# A minibinder against a CENP-V/GFA domain-containing protein

Target sequence: MTTYPGSCHCGAIKIAYTTDKAPEAMRVGRCACSFCRRHGARTSGDPAGSVEFRAEPGSLSRYRFGLGITDYLLCAKCGTYVGAVMPDDNGQESGQLGIVNVNSLDIRDTFDPAPPLHVYDGEDEARRRARRRKFWMKTTVIA

Starting binder sequence: MSRENLRNHVQYLLRRVEKIKPLEDQKTYAKYLLDDLEFEEPDKEIEEIFKEVQKNLRKFLKNGDREEIIEFLREAIEKLQ

Predicted starting complex, target first:
């Protein structure tokens, strides 16, 4: 297991992405939704890995839209989108799941500029939670 | 899943497989695409090629034939134009 560090632009939110995958073997994709496209986000998750988002007091913004089951994590100081979490998977063993925006990792420049584009807009809540249980990872948010 | 969306996925896999990388890593990317497709429903016009992609990814995971999968991916991209 290796921990890959990152942060928002101003440093108020620190990221620790822990995985046994080398950067060239990481699963990276893009979401076609209008929020993710505005940010140019490239996201990664590893169900055998984990991510920690550690925010200075007052520096974490949580944005929700659509189905309302996802907190999109932004820095309240610099506006950087650092990752997303699905809190409380309705009592499932998986717990809080999330993904990291790899644009905020120190190794960001090692990733393909155009990883696969995924269209999720047609998913209902049950289908979205089922997919995330397979691909998303244990996530801790310390704010 | 649209024709363009499947084409983009296949194009990405082709780029990863064509880079000089261990076969193990090439199989990992093929598995990622196969797993992604599990949660997709193809548009009617691409149902046949969608199934062909799944079949050839499974074949590659078994036999590791690098040249065979590259040839297939190129053919699939042309069918998905």
């Amino acid at each position: 297991m290796t921990t890959y560090p990152g942060s928002c632009h101003c440093g108020a939110i620190k990221i620790a992405y822990t995985t046994d995958k080398a950067p060239e073997a990481m699963r990276v994709g893009r979401c076609a939704c209008s929020f993710c496209r505005r940010h140019g986000a490239r996201t990664s998750g590893d169900p055998a890995g984990s991510v920690e988002f550690r925010a200075e007091p007052g520096s974490l913004s949580r944005y929700r839209f659509g189905l309302g089951i996802t907190d999109y994590l932004l820095c309240a100081k610099c506006g950087t989108y650092v990752g997303a979490v699905m809190p409380d998977d309705n009592g499932q063993e998986s717990g809080q799941l999330g993904i990291v925006n790899v644009n905020s990792l120190d190794i960001r420049d090692t990733f393909d500029p155009a990883p696969p584009l995924h269209v999720y807009d047609g998913e209902d809540e049950a289908r979205r939670r089922a997919r995330r249980r397979k691909f998303w990872m244990k996530t801790t948010v310390i704010a | 899943m649209s024709r363009e969306n499947l084409r983009n996925h296949v194009q990405y896999l082709l780029r990863r497989v064509e880079k000089i990388k261990p076969l193990e890593d090439q199989k990992t990317y093929a598995k990622y695409l196969l797993d992604d497709l599990e949660f997709e429903e193809p548009d009617k016009e691409i149902e046949e090629i969608f199934k062909e992609v799944q079949k050839n990814l499974r074949k590659f995971l078994k036999n590791g034939d690098r040249e065979e999968i590259i040839e297939f991916l190129r053919e699939a991209i042309e069918k998905l134009q």

The target is a CENP-V/GFA domain-containing protein from Pseudomonadota, possibly a single domain of it. Helix 1 of the 81-residue binder lies along the target loop from Asp112 to His118. Helix 2 meets target Glu24 to Arg27 and a target helix bearing Arg127, Arg131, Lys134 and Phe135.

All structures and outcomes here are computed, and none rests on a binding measurement. Each variant is built on and compared with the incumbent, the best design so far.

## Around target His118 and away from the site

The first variant combines p.Asp36Ser and p.Arg74Lys. Binder Asp36 forms a salt bridge with target Arg27 and rests against His118, while binder Arg74, in helix 4, has no stable contact. Computed binding goes down sharply. Ser36 keeps only a hydrogen bond to target Arg27. Losing the charge pair may matter in this background, but the two mutations are not separated.

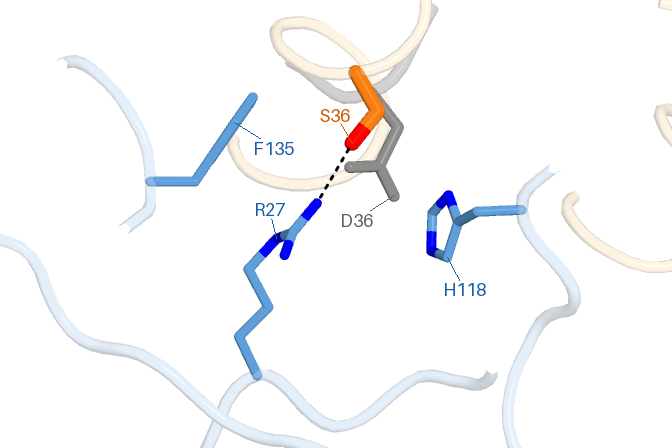
The p.Asp36Ser site with target Arg27, His118 and Phe135; close-ups show the old side chain in gray, the new in orange and target residues in blue. Throughout, dashed lines are the polar contacts of just the one model drawn; only those that persist from model to model count as bonds in the text.

Next, p.His9Asn accompanies p.Glu41Gln. Binder His9, in helix 1, lies against target Pro116 and His118; Glu41, in a binder loop, grazes target Arg127. The variant comes out behind in the prediction. Gln41 remains marginal, and Asn9 only brushes target Pro116 to His118, so lost packing by the histidine ring is the likelier cause.

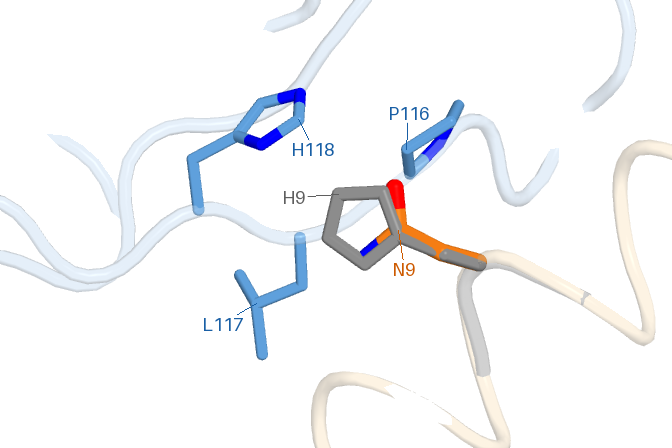
The p.His9Asn site with target Pro116, Leu117 and His118.

The mutation p.Pro22Lys replaces a binder loop proline that has no lasting target contact. It is computed to be favorable and is carried forward. Lys22 also makes no stable contact, so the interface does not explain the gain; altered loop flexibility or charge is a possibility.

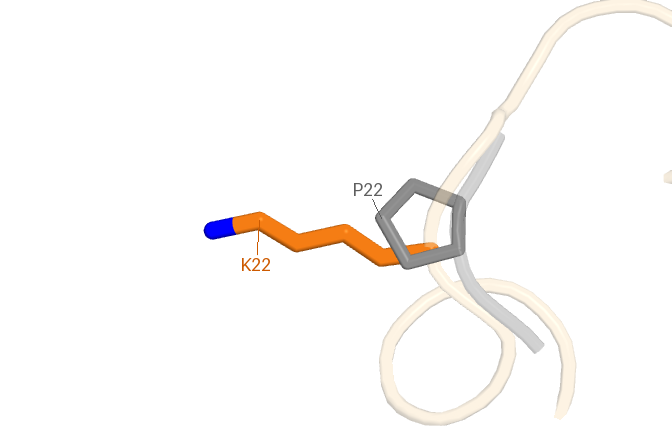
The p.Pro22Lys site, with no target residue near enough to draw.

## The contacts of binder helix 2

The pair p.Glu38Asp and p.Phe39Met alters binder Glu38, which pairs with target Lys134, and binder Phe39, which nestles against target Arg131, Lys134 and Phe135. Together they are predicted to weaken binding. Asp38 disengages, Met39 retains only target Arg131 and Phe135, and binder Asp35 stops leaning on Lys134. Poorer fit around that lysine may be responsible.

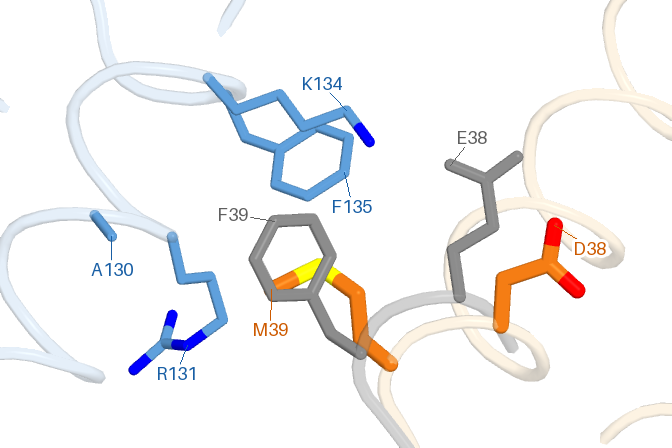
Mutations p.Phe39Met and p.Glu38Asp with target Ala130, Arg131, Lys134 and Phe135.

Another variant joins p.Tyr29Gln to p.Asp36Ser. Binder Tyr29 hydrogen-bonds to the target backbone at Glu24 and Met26 and covers Glu24 and Ala25; binder Asp36 engages target Arg27 and His118. This variant comes out ahead in the prediction and becomes the incumbent. Gln29 preserves the backbone bonds, and Ser36 hydrogen-bonds to Arg27. Binder His9 gains a bond to the target Leu117 backbone, and binder Ile20 reaches target Glu24, suggesting that the binder settles differently without the tyrosine ring. Ser36 thus appears in variants with opposite outcomes and cannot be judged alone.

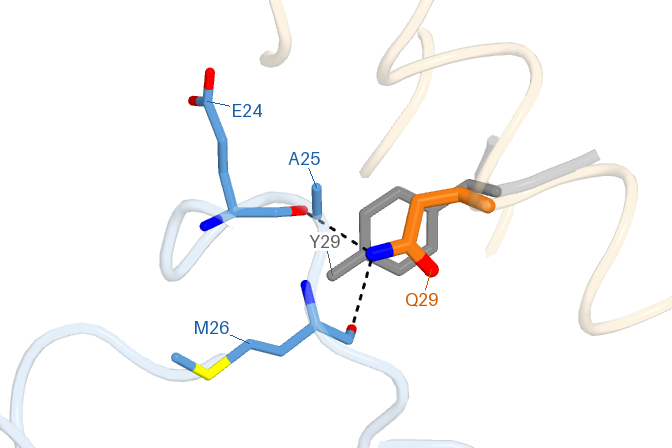
The p.Tyr29Gln site with target Glu24, Ala25 and Met26.

## The target loop around Asp112

In helix 1, p.Arg15Glu reverses the charge of a residue that forms a salt bridge with target Asp112 and a hydrogen bond to the Ala114 backbone. The mutation is computed to be strongly unfavorable. Both interactions vanish, and Glu15 places negative charge beside Asp112. Repulsion probably compounds the loss, despite a new bond from binder Gln29 to the target Ala25 backbone.

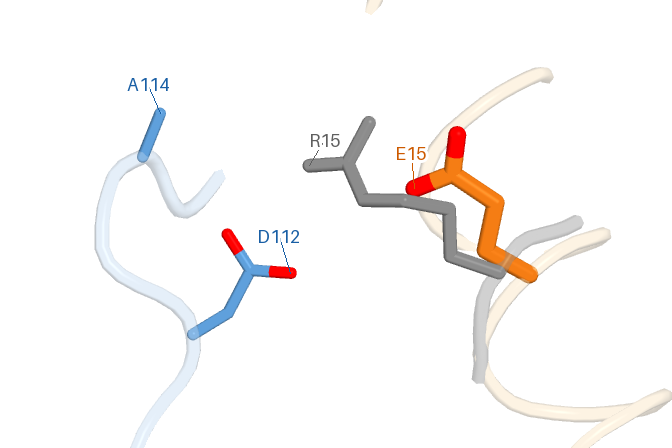
The p.Arg15Glu site with target Asp112 and Ala114.

With p.Tyr12Val and p.Ile20Val, two side chains become smaller. Binder Tyr12 spreads over target Asp112, Pro115 and Pro116, and binder loop residue Ile20 touches target Glu24. Computed binding goes down. Val12 reaches only Pro116, and Val20 loses its contact. Nearby interactions rearrange, with gains and losses, but the valines appear too short to cover the same surface.

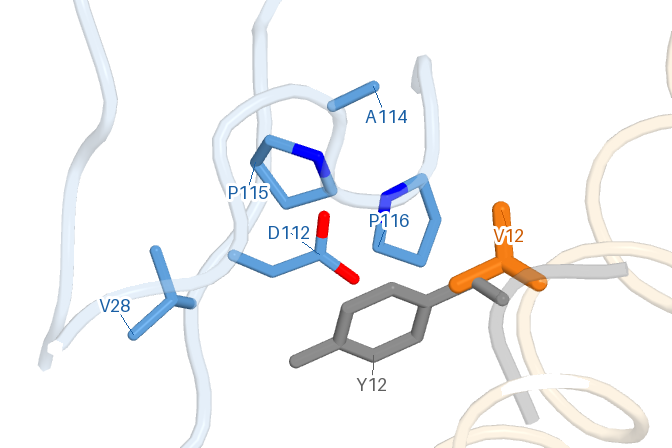
The p.Tyr12Val site with target Val28, Asp112, Ala114, Pro115 and Pro116.

## The target helix bearing Lys134

Made alone, p.Phe39Met replaces the ring lying against target Arg131, Lys134 and Phe135. Predicted binding is essentially unchanged, and the incumbent stays. Met39 holds Arg131 and Phe135, although binder Asp35 releases target Lys134 and binder His9 loses its backbone bond. A long nonpolar chain seems sufficient here, which points to p.Glu38Asp as the liability in the earlier pair, albeit on a different incumbent.

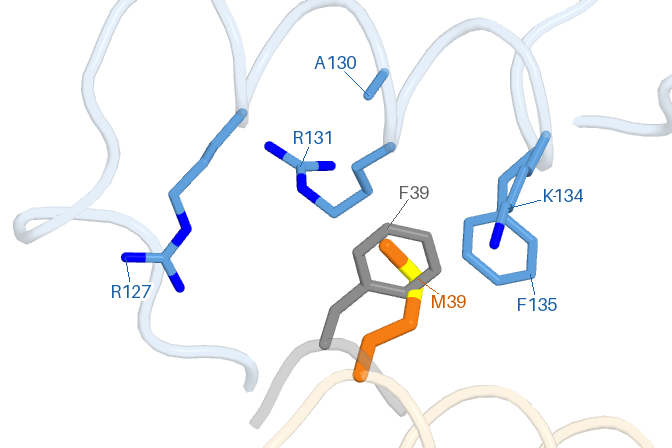
The p.Phe39Met site with target Arg127, Ala130, Arg131, Lys134 and Phe135.

The combination of p.Glu38Asp and p.Phe39Val again changes the salt-bridge partner of target Lys134 and the neighboring ring. It comes out behind in the prediction. Asp38 has no stable contact, Val39 merely skims target Lys134 and Phe135, and binder Asp35 loses its salt bridge. Both replacements plausibly lack the reach this helix requires.

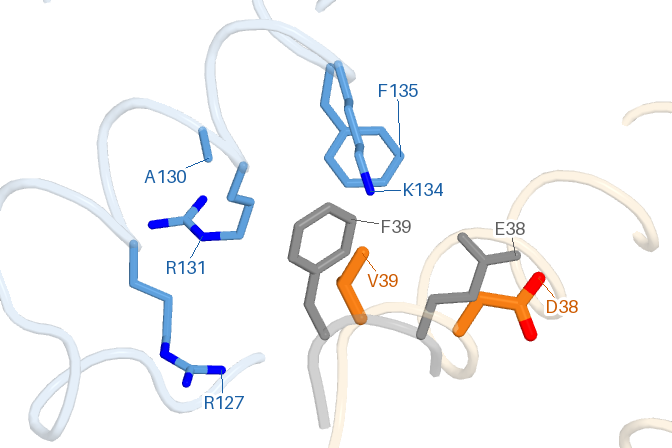
Mutations p.Phe39Val and p.Glu38Asp with target Arg127, Arg131, Lys134 and Phe135.

## Along binder helix 1 and toward target Glu24

The next mutations are p.Asn5Met and p.Arg15Lys. Binder Asn5 hydrogen-bonds to the target Leu117 backbone, and binder Arg15 engages target Asp112 and Ala114. The pair is predicted to weaken binding. Met5 trades its bond for contact with target Val119, while Lys15 keeps the salt bridge but not the bond to Ala114. Either missing backbone bond could account for the decline; lysine conserves arginine's charge but lacks its broad array of donors.

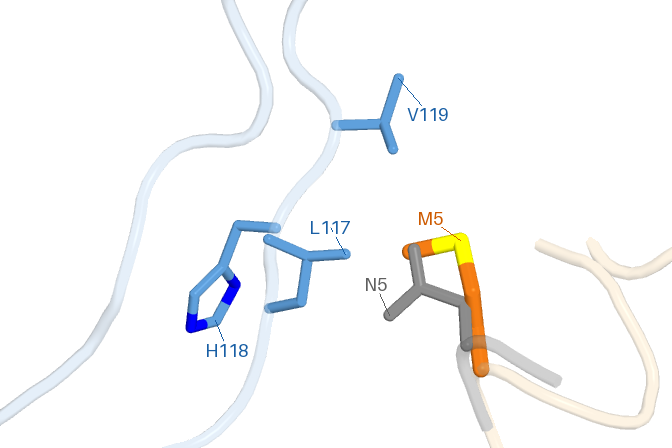
The p.Asn5Met site with target Leu117, His118 and Val119.

Both p.Arg16Lys and p.Ile20Glu face target Glu24, whose backbone bonds to binder Arg16 while binder Ile20 rests against it. The result is computed to be unfavorable. The new residues keep those contacts, but Glu20 brings an acid next to an acid, a possible penalty. Binder Asn8 also takes over the target Leu117 backbone bond from binder Asn5.

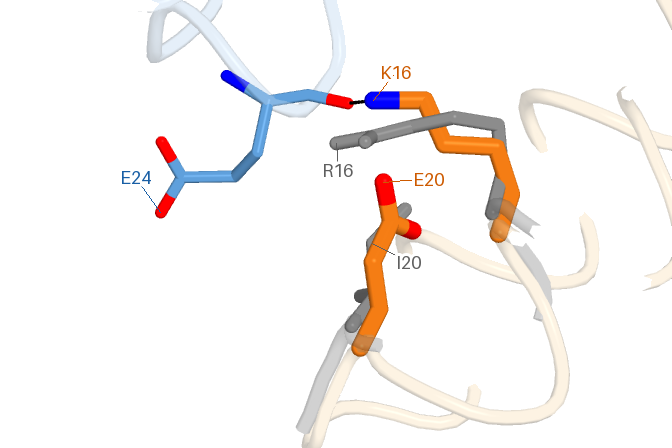
Mutations p.Ile20Glu and p.Arg16Lys with target Glu24.

A further variant carries p.Asn8Asp and p.Asp25Ala. Binder Asn8 has no persistent contact; binder Asp25, in helix 2, touches target Ala25 and sits near the like-charged target Glu24. Computed binding goes up, and both mutations enter the incumbent. Asp8 forms a salt bridge with target Arg30 and bonds to the Leu117 backbone, while binder Ala25 fits against target Glu24. Added attraction and relieved repulsion may both contribute.

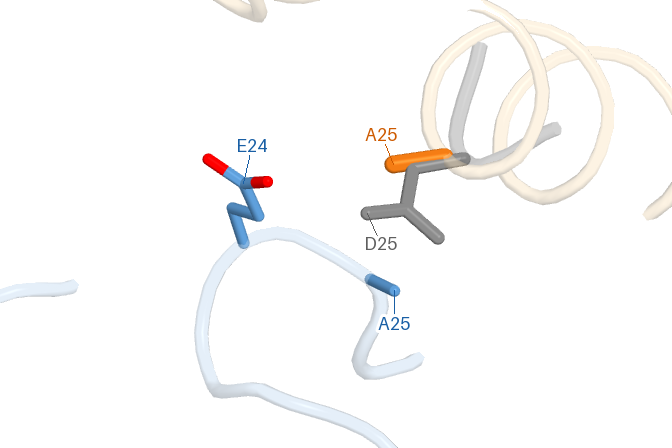
The binder's p.Asp25Ala site with target Glu24 and Ala25.

## Binder position 39 and its surroundings

On this incumbent, p.Phe39Met is paired with p.Glu45Asp. Binder Phe39 contacts target Arg131, Lys134 and Phe135, and its backbone bonds to target Arg127; binder loop residue Glu45 has no stable partner. The prediction is about level, and neither mutation is kept. Met39 retains Arg131 and Phe135. Binder Glu38 loses its salt bridge without evident cost, so that bridge alone may not explain the Asp38 results.

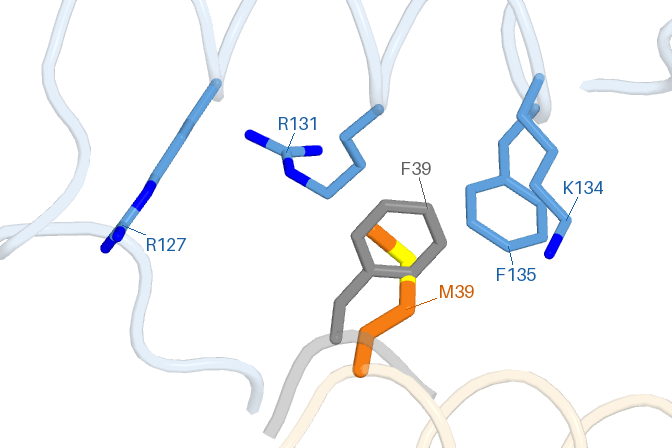
The p.Phe39Met site with target Arg127, Arg131, Lys134 and Phe135.

Then p.Lys31Gln accompanies p.Phe39Met, changing the same ring and a helix 2 lysine with no regular target contact. Computed binding hardly moves, and the incumbent stands. Met39 again lies against target Arg131 and Phe135, which seems to be enough, and binder Thr28 picks up contact with target Ala25.

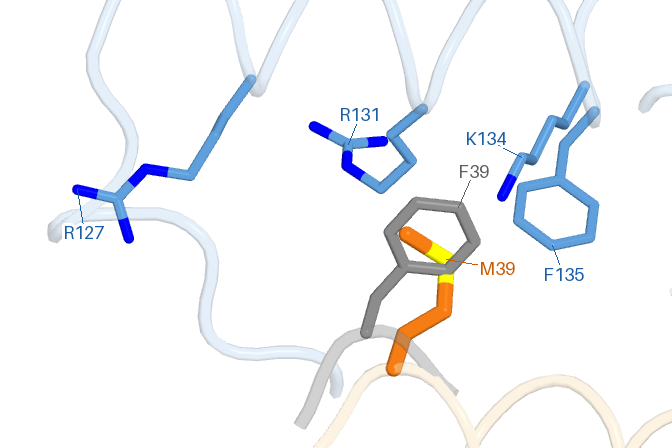
Target Arg127, Arg131, Lys134 and Phe135 around p.Phe39Met.

## The edge at target Glu24

The mutation p.Arg16Met removes a helix 1 charge that now only grazes target Glu24. It is computed to be roughly neutral and is not adopted. Met16 is equally peripheral, suggesting that this position contributes little in the incumbent.

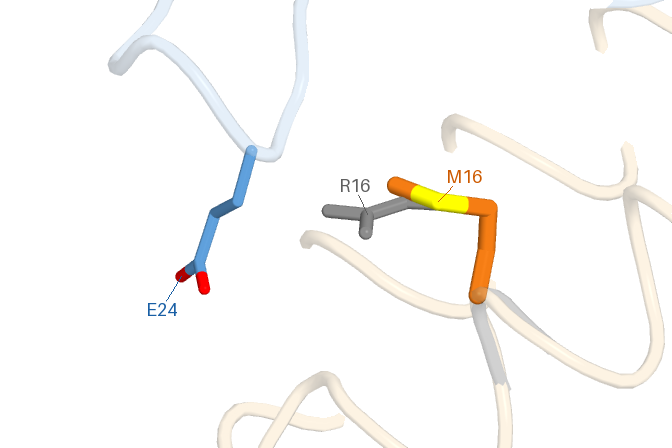
The p.Arg16Met site with target Glu24.

With p.Lys22Met and p.Ala25Leu, this edge becomes more hydrophobic. Binder Lys22 lightly brushes target Glu24, and binder Ala25 sits against it. The variant comes out behind in the prediction. Leu25 keeps that contact, but binder Met22 and Ile20 do not. Leucine may crowd out Ile20, or the positive charge near Glu24 may be missed.

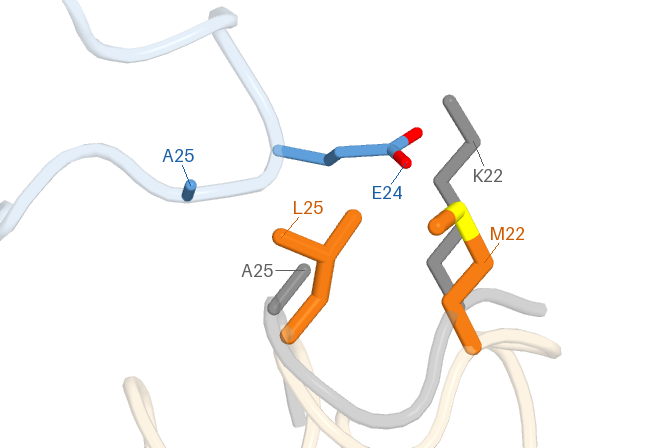
Mutations p.Ala25Leu and p.Lys22Met with target Glu24 and Ala25.

## Around target Leu117 and Phe135

The pair p.Asp8Trp and p.Asp35Gln replaces two binder acids. Asp8 engages target Arg30 and the Leu117 backbone, and Asp35 leans on target Lys134 and Phe135. Computed binding falls. Trp8 simply rests on Leu117, and binder His9 loses its hold on target Leu117 and His118. Gln35 bonds to target Arg27 and keeps Phe135. Disruption of the polar contacts along helix 1 is a plausible cause, though not an isolated one.

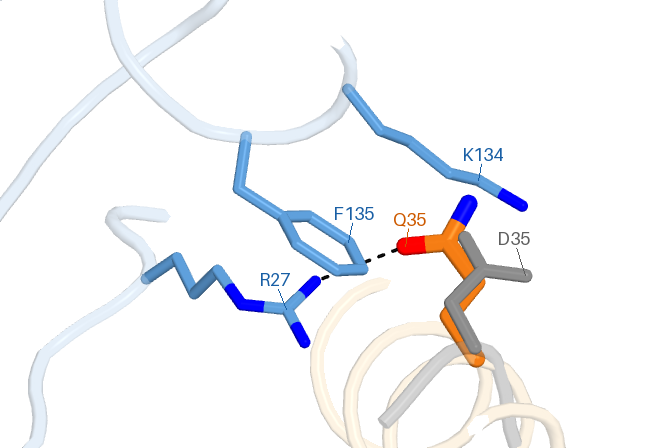
The p.Asp35Gln site with target Arg27, Lys134 and Phe135.

In helix 1, p.Asn5Thr is combined with p.Tyr12Leu. Binder Asn5 bonds to the target Leu117 backbone, and binder Tyr12 covers target Asp112, Pro115 and Pro116. The pair is predicted to weaken binding greatly. No reliable binding arrangement emerges, so new contacts cannot be assigned. Aromatic rings stack well on prolines, and losing this one may matter, as with Val12, but neither variant changes position 12 alone.

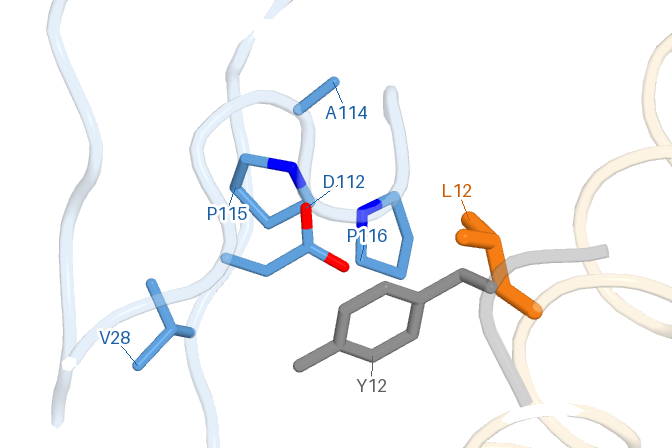
The p.Tyr12Leu site with target Val28, Asp112, Ala114, Pro115 and Pro116.

## The whole interface

The best design carries p.Asn8Asp, p.Pro22Lys, p.Asp25Ala, p.Tyr29Gln and p.Asp36Ser. It comes out far ahead of the start in the prediction, with a confidently modelled interface.

Final binder sequence: MSRENLRDHVQYLLRRVEKIKKLEAQKTQAKYLLDSLEFEEPDKEIEEIFKEVQKNLRKFLKNGDREEIIEFLREAIEKLQ

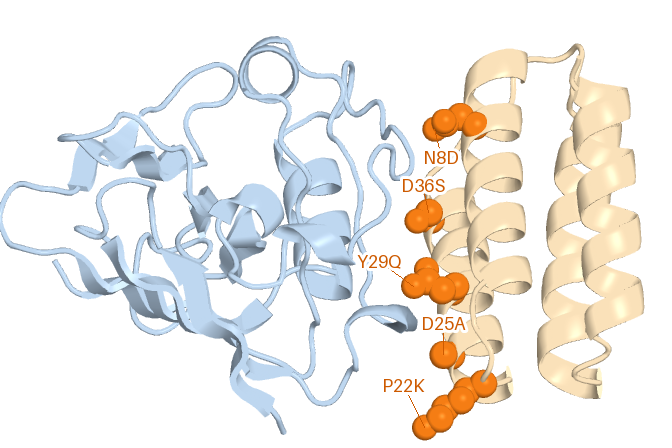
The final complex, with the target pale blue, the binder pale orange and side chains that differ from the start as orange spheres.

The predictions favor a helix 1 that matches both the charges and the exposed backbone of the target. Binder Arg15 pairs with target Asp112, and binder Asp8 with target Arg30. Binder Asn5, Asp8 and His9 bond to the target Leu117 backbone, while the rings of binder His9 and Tyr12 cover the target's Pro115 to His118 stretch.

Near target Glu24, they favor binder Ile20, Lys22, a small uncharged residue at 25 and a backbone-bonding Gln29, the last accompanied by Ser36. Facing the target's Lys134 helix, they favor glutamate over aspartate at binder position 38 and a large nonpolar residue at 39, either phenylalanine or methionine.

The clearest thing to avoid is an acid at binder position 15. Evidence from paired mutations also argues against an acid at 20, bulky hydrophobic residues at 8 or 25, replacing Asn5, removing the rings at 9 or 12, and shortening positions 38 and 39.